# Side-chain swaps in a nanobody against a DUF4160 domain-containing protein

The target was a bacterial DUF4160 domain-containing protein, with the sequence: MPTISMFYGIIIRMYREIGGQHKIPHIHAEYQGEEVVVSLEGDALEGGIPKKKQSLVVAWVNIHYDDLLANWNLLEKGEKTFTIEPLK

The starting nanobody, numbered sequentially along its chain, was: QVQLVESGGGVVQAGGSLRLSCAASGSGFRIIRLAWYRQAPGNVRRLVAAILANYPYTNYEDSVRGRFTISRDNAENTVSLQMNSLKPEDTAIYYCNVRVFYLERLIVSDSWGQGTQVTVSS

Here is the predicted structure of the unmutated complex.
């Protein structure tokens, strides 16, 4: 599963689930064994991580919306995604 | 505030070429995406091409793919659109769009040029 960024102990991955529930562009954020699925619009679709960590993910998603949408489009074409600058 | 200066529009015969340019100036922001939009008479403004400021990714409307090339010069804060093999249906007002990030407020904002007319005659 390709990691596209990492910050504050959070690992961000983007992949499509075969037969998965989430059809809209989204990312997976993992923190200490827990996971939240977040849309590129910033909505938590499934799961959760501690509230303060989740707020960092949403902020990062908002900053990098265009970069994330580009990666999603690459992923849908079966092309290689790029890593995105961590939240600082 | 971001200030945008567009240039390069005009009248050209079908099959011809034009190059649009847009320079961004100002301070207090970081450019994250640059784009060209166009608006034909009686239609809504639509994306023509976009380029990420910091990543190697471009996106084109299907009708211009292979004919138009978007490029950027980060040192000059300039985005260009090379338009080749122009067709009458490319006639429109072309608008520069620059998306910026204000680090202090964590706000993403769009800035727009005033538009430049491109007219392609048969």
């Amino acid at each position: 599963m390709p990691t596209i960024s990492m910050f504050y102990g959070i690992i961000i991955r983007m992949y499509r689930e075969i037969g998965g529930q989430h059809k809209i562009p989204h990312i997976h954020a993992e923190y200490q064994g827990e996971e939240v699925v977040v849309s590129l619009e910033g909505d938590a679709l499934e799961g959760g991580i501690p509230k303060k960590k989740q707020s960092l993910v949403v902020a990062w998603v908002n900053i990098h919306y265009d970069d994330l949408l580009a990666n999603w489009n690459l992923l849908e074409k079966g092309e290689k995604t790029f890593t995105i600058e961590p939240l600082k | 505030q971001v200030q945008l200066v567009e240039s390069g529009g005009g009248v050209v015969q079908a099959g011809g070429s034009l190059r649009l340019s847009c320079a961004a100036s100002g301070s207090g922001f970081r450019i994250i995406r640059l784009a060209w939009y166009r608006q034909a008479p009686g239609n809504v403004r639509r994306l023509v091409a976009a380029i990420l400021a910091n990543y190697p990714y471009t996106n084109y409307e299907d009708s211009v793919r292979g004919r138009f090339t978007i490029s950027r010069d980060n040192a000059e804060n300039t985005v260009s659109l090379q338009m080749n093999s122009l067709k009458p249906e490319d006639t429109a007002i072309y608008y520069c769009n620059v998306r910026v990030f204000y680090l202090e407020r964590l706000i993403v904002s769009d800035s727009w040029g005033q538009g430049t007319q491109v007219t392609v005659s048969s």

All structures and binding effects described here were predicted by computation, not measured in a laboratory.

Design 1. The swap of Leu52 to Ala, in the binder's CDR2 loop, ranked far worse than the parent sequence. Leu52 had packed against Asp66 and Asp67 in a helical stretch of the target, whereas the alanine variant could not be placed with confidence. A lone methyl group probably fell short of the surface that leucine had covered.

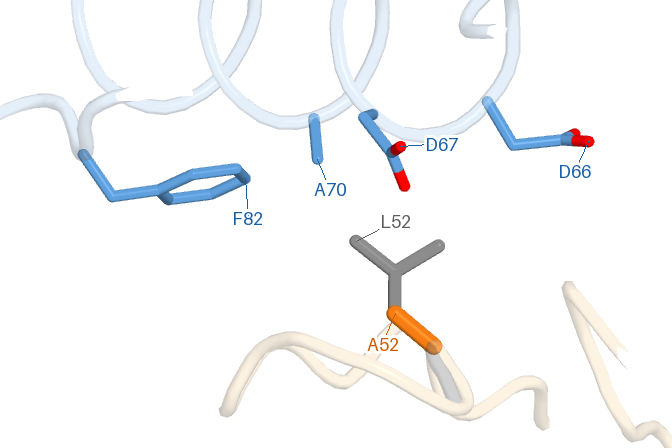
Leu52 to Ala, overlaid on the parent's pose near target Asp66, Asp67, Ala70 and Phe82, with the old side chain gray, the new one orange and target residues blue. Throughout, dashed lines are the polar contacts of just the one model drawn; the text counts only contacts that most of the models share.

Design 2. Changing Leu106 to Gly in the binder's CDR3 was predicted to diminish binding greatly. Leu106 had made no consistent contact with the target, so the contacts did not explain why the variant lacked a reliable pose. Glycine gives a backbone extra freedom, and it may have loosened the loop.

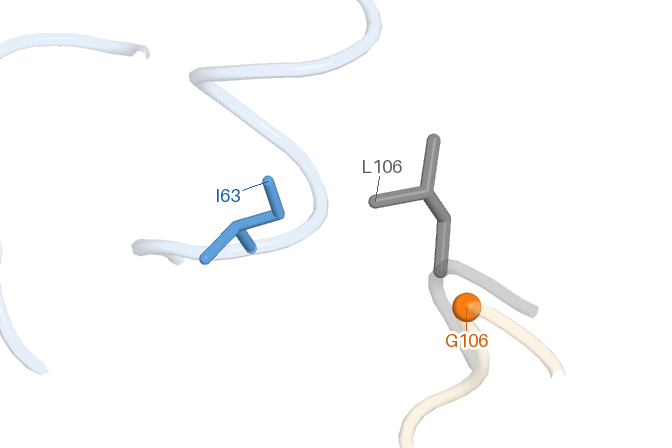
Leu106 to Gly, overlaid on the parent's pose, with target Ile63.

Design 3. With Tyr55 to Asp in CDR2, the modelled interaction got much weaker. The tyrosine had packed against the target's Asp67, Phe82 and Ile84 and formed a hydrogen bond to the backbone of Glu85, linking the helical region to a loop. No dependable binding mode remained. Aspartate lacks both the ring and its reach, and its negative charge probably suited the neighborhood of Asp67 and Glu85 poorly.

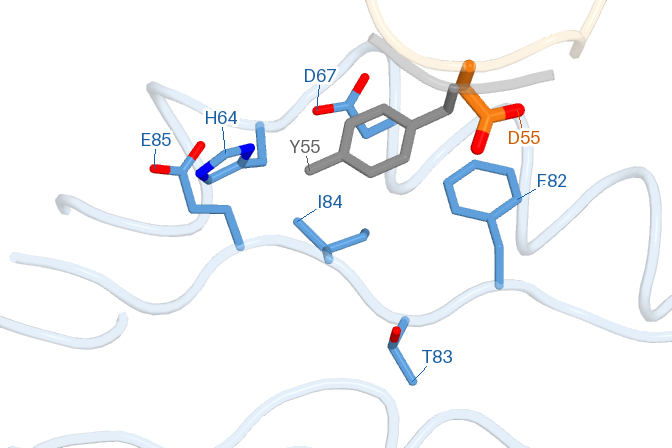
Tyr55 to Asp, overlaid on the parent's pose beside target Asp67, Phe82, Ile84 and Glu85.

Design 4. The swap of Tyr57 to Trp, also in CDR2, was far inferior by the score. Tyr57 had rested on the target's Ala70 and Leu74 and made a hydrogen bond to Asn73, but the tryptophan variant's position was uncertain. Aromatic character alone was apparently insufficient, perhaps because the broader indole fitted this helical surface less well.

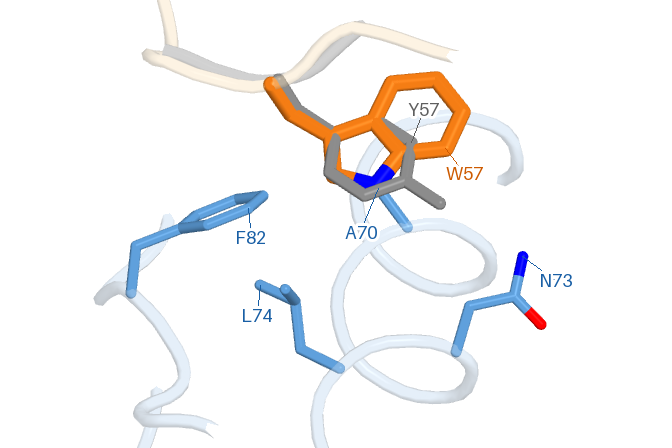
Tyr57 to Trp, with target Ala70, Asn73, Leu74 and Phe82.

Design 5. For Arg33 to Ser in CDR1, the predicted effect was strongly negative. The arginine had both packed against the target's Asp66 and formed a salt bridge with it, as had the binder's Arg99. Short, neutral serine cannot make such an ion pair, and the variant had no trustworthy pose. Arg99 alone apparently could not compensate.

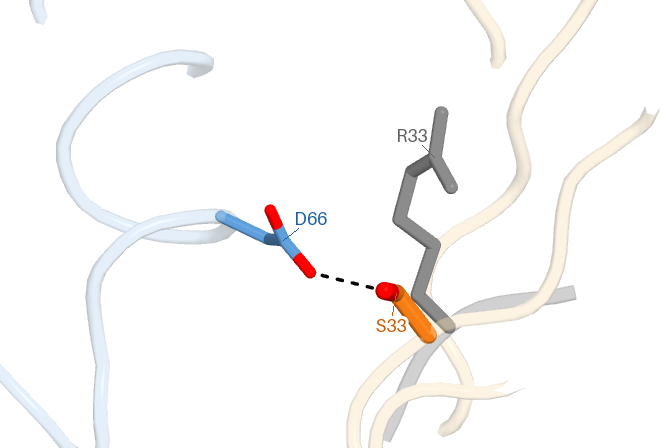
Arg33 to Ser, with target Asp66.

Design 6. The swap of Leu106 to Asp ranked much worse than the parent sequence. As with glycine, no convincing complex emerged, although the leucine had no regular partner on the target. Since both replacements removed a bulky nonpolar group, Leu106 may have helped to shape CDR3, but the contacts offered no direct explanation.

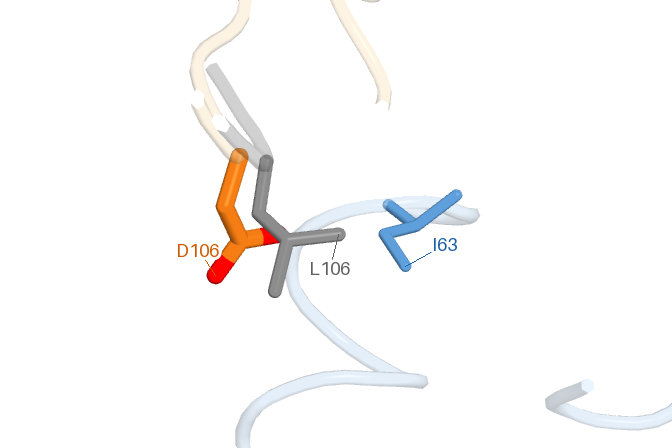
Leu106 to Asp, overlaid on the parent's pose, with target Ile63.

Design 7. Changing Leu52 to Ser made the modelled interaction far weaker. Leucine's packing against the target's Asp66 and Asp67 gave way to an uncertain pose. Serine can donate a hydrogen bond to a carboxylate, yet it fared poorly, as alanine had. Even beside acidic residues, this position seemed to need nonpolar bulk.

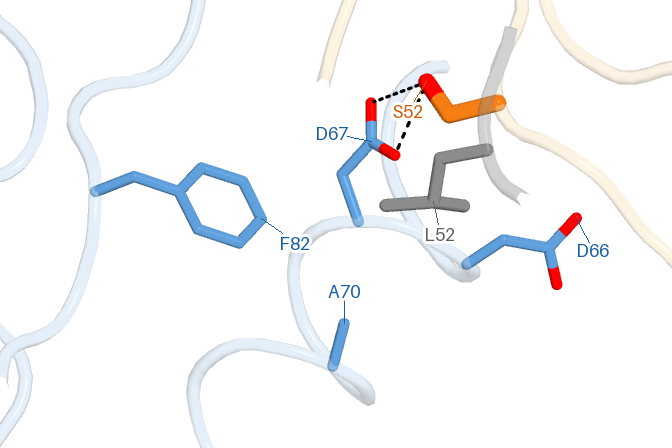
Leu52 to Ser, with target Asp66, Asp67, Ala70 and Phe82.

Design 8. A large loss of binding was predicted for Tyr57 to Ser. The variant could not be placed reliably. Serine retained a hydroxyl, but close to the backbone, probably too far from the target's Asn73, and it had no ring to lay over Ala70 and Leu74.

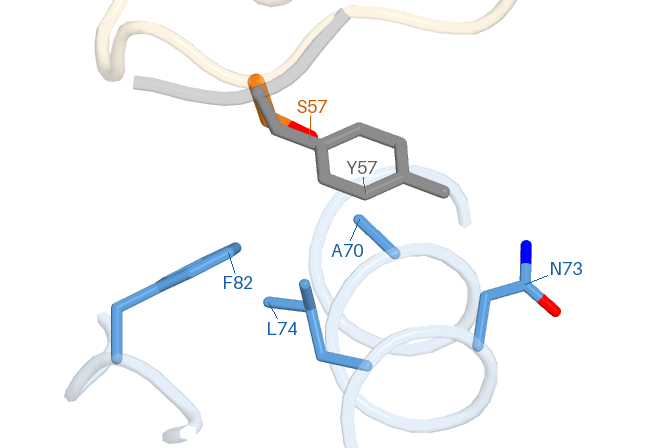
Tyr57 to Ser, overlaid on the parent's pose near target Ala70, Asn73, Leu74 and Phe82.

Design 9. The swap of Phe101 to Tyr in CDR3 ranked better, and this design became the parent sequence. Both rings packed against the target's Ile63, and the added hydroxyl gained no evident partner on the target, so the contacts left the improvement unexplained. Tyrosine may have preserved the nonpolar packing while presenting a more polar edge to water.

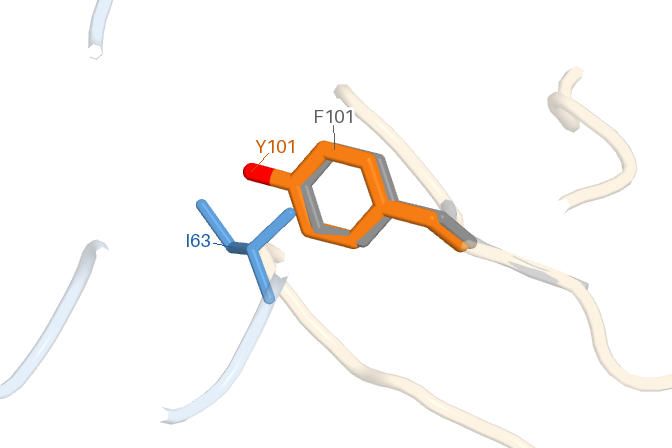
Phe101 to Tyr, with target Ile63.

Design 10. Changing Arg105 to Lys in CDR3 left the ranking essentially unchanged, and the swap was not carried forward. Neither residue made a lasting contact with the target. A neutral result was reasonable for an exchange of long, positively charged side chains away from the interface.

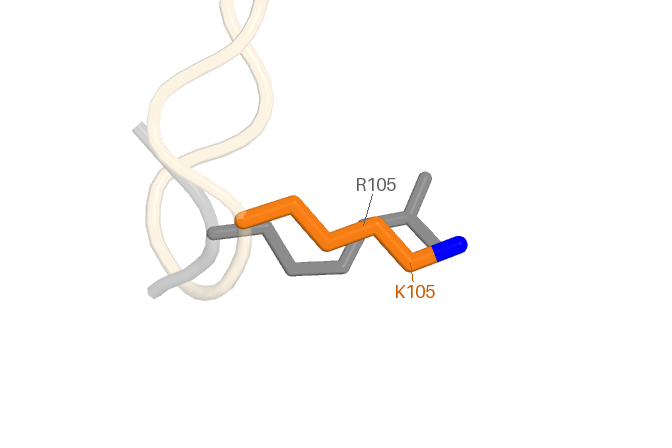
Arg105 to Lys, with no target residue near enough to be drawn.

Design 11. The predicted effect of Tyr57 to Val was sharply negative. In the current parent, Tyr57 packed against the target's Ala70 and Leu74, though the hydrogen bond to Asn73 was not seen. Valine, nonpolar but short and branched, gave no credible pose. Together with the tryptophan and serine results, this suggested that the size and shape of the ring mattered, beyond any hydrogen bond.

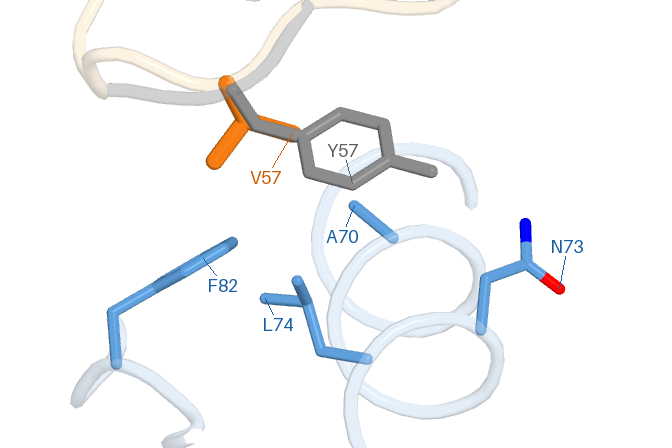
Tyr57 to Val, overlaid on the parent's pose near target Ala70, Asn73, Leu74 and Phe82.

Design 12. The swap of Tyr55 to Leu proved far inferior by the score, and the variant's placement was uncertain. Leucine could in principle suit the target's Phe82 and Ile84, but it has neither a flat ring nor a hydroxyl for the backbone of Glu85. Because it is uncharged, the result also suggested that repulsion was not the whole explanation for aspartate's earlier showing.

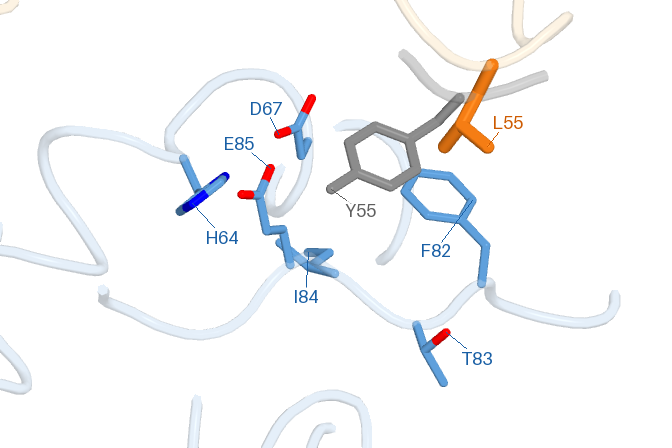
Tyr55 to Leu, overlaid on the parent's pose beside target Asp67, Phe82, Ile84 and Glu85.

Design 13. With Tyr55 to Trp, predicted binding diminished greatly. No reliable arrangement replaced tyrosine's contacts with the target's Asp67, Phe82, Ile84 and Glu85. Tryptophan is aromatic and can donate a hydrogen bond, but it is wider and holds its donor elsewhere. All three replacements thus pointed to a need for tyrosine's particular geometry.

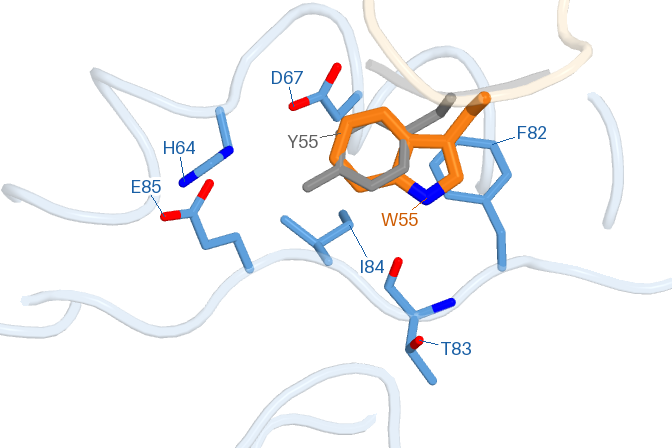
Tyr55 to Trp, overlaid on the parent's pose beside target Asp67, Phe82, Ile84 and Glu85.

Design 14. The swap of Arg30 to Pro in CDR1 ranked far below the parent sequence. Arg30 had formed a salt bridge with the target's Glu85, while also lying near the like charge of Lys88. Proline removed both the attraction and the possible repulsion, and the pose became unreliable. The lost ion pair may have been responsible, but proline also constrains the backbone, and this design could not separate the two effects.

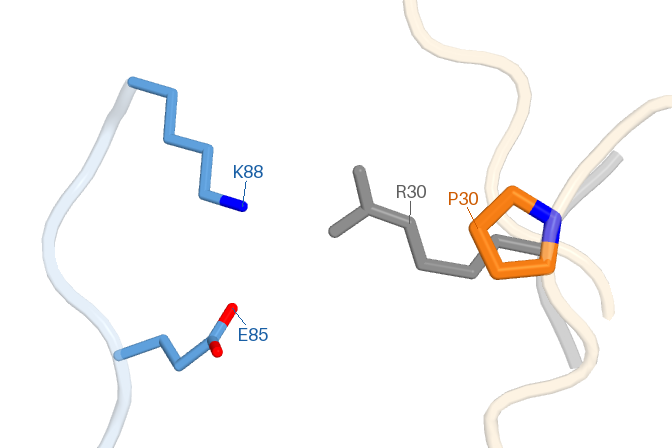
Arg30 to Pro, with target Glu85 and Lys88.

Design 15. Changing Tyr101 to Ile weakened the modelled interaction. Isoleucine still packed against the target's Ile63, so no lost partner accounted for the decline. Since tyrosine had also outranked phenylalanine, a broad ring with a polar tip may have suited this spot better than a purely nonpolar side chain.

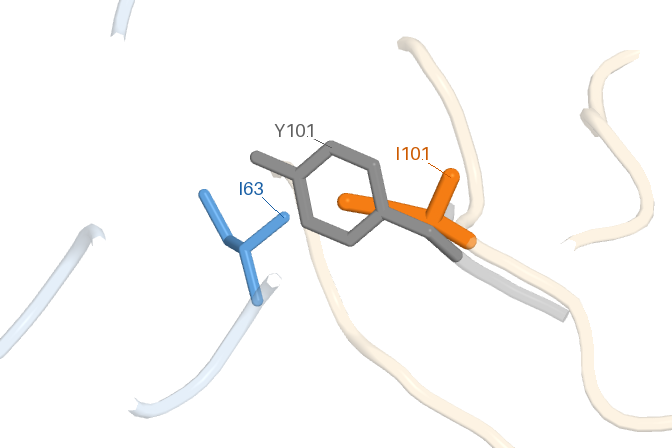
Tyr101 to Ile, with target Ile63.

Design 16. The swap of Ile32 to Lys in CDR1 was about equal to the parent by the score and was not kept. Isoleucine had only grazed the target's Ile63 and Asp67, whereas lysine made a hydrogen bond to His64 and a salt bridge with Asp67. Elsewhere, the binder's Val108 came to pack against Ile63. The binder's Tyr55, however, lost its packing on Ile84 and shifted its hydrogen bond from the backbone of target Glu85 to that of Thr83. The gains and losses may have cancelled, illustrating that a new salt bridge need not improve a design.

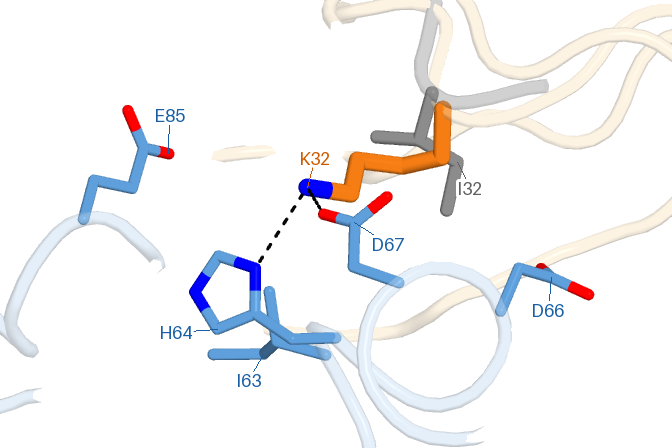
Ile32 to Lys, with target Ile63, His64, Asp66, Asp67 and Glu85.

Design 17. Changing Ile32 to Leu was predicted to boost binding, and the swap joined Tyr101 in the parent sequence. Leucine merely brushed the target's Ile63, and isoleucine's faint contact with Asp67 was gone, so the contacts did not account for the gain. Moving the side-chain branch farther from the backbone may have let CDR1 settle more comfortably.

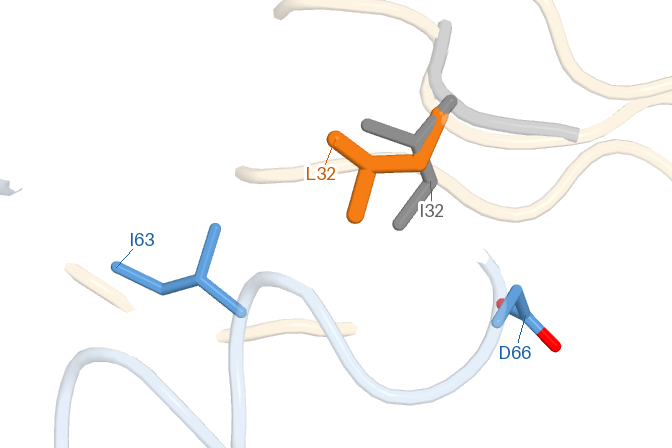
Ile32 to Leu, with target Ile63 and Asp66.

Design 18. The swap of Leu52 to Ile ranked far worse. In this parent, Leu52 packed against the target's Asp66, Asp67 and Phe82; isoleucine kept Asp66 and Phe82 but lost Asp67. The binder's Tyr55 also lost its packing on Asp67 and Ile84 and its hydrogen bond to the Glu85 backbone. As the two isomers have the same bulk, leucine's shape seemed to matter too, possibly because it helped to position Tyr55.

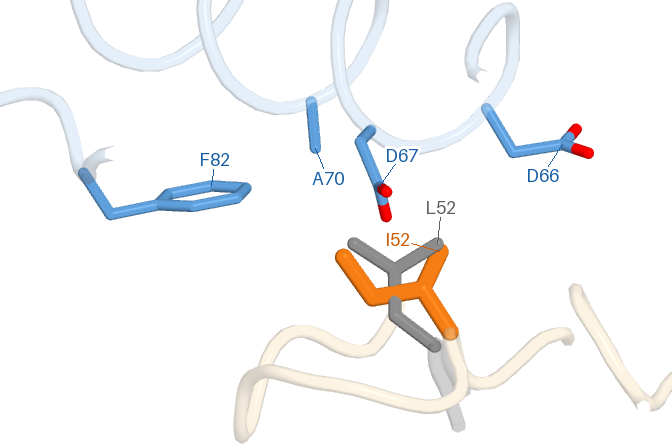
Leu52 to Ile, with target Asp66, Asp67, Ala70 and Phe82.

The best design overall carried two swaps, Phe101 to Tyr and Ile32 to Leu. It ranked far better than the starting nanobody, and its interface was predicted with moderate confidence. Its sequence was: QVQLVESGGGVVQAGGSLRLSCAASGSGFRILRLAWYRQAPGNVRRLVAAILANYPYTNYEDSVRGRFTISRDNAENTVSLQMNSLKPEDTAIYYCNVRVYYLERLIVSDSWGQGTQVTVSS

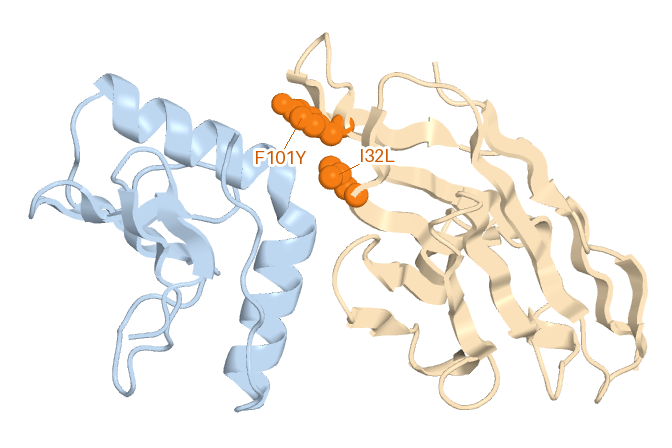
The whole final complex, with the target pale blue, the binder pale orange and the side chains that differ from the start as orange spheres.

Against this target, the predictions favored a binder that combined positive charges with closely fitted packing across a helical surface and a nearby loop. Arginines at binder positions 33 and 99 paired with the target's Asp66, and another at position 30 paired with Glu85, although Arg99 was never varied. CDR2 needed particular shapes: leucine at 52 against Asp66, Asp67 and Phe82; tyrosine at 55 against Asp67, Phe82 and Ile84, with a hydrogen bond to the Glu85 backbone; and tyrosine at 57 over Ala70 and Leu74, within hydrogen-bonding reach of Asn73. Near the target's Ile63, tyrosine was the preferred residue of those tried at binder position 101, and leucine at 32.

The predictions argued against shrinking those CDR2 side chains, enlarging either of their tyrosines to tryptophan, or even exchanging Leu52 for its isomer. They also disfavored serine at binder position 33, proline at 30, and glycine or aspartate at 106, despite that last position's lack of steady contact. What they favored was keeping the salt bridges and CDR2 packing intact while making conservative swaps around them.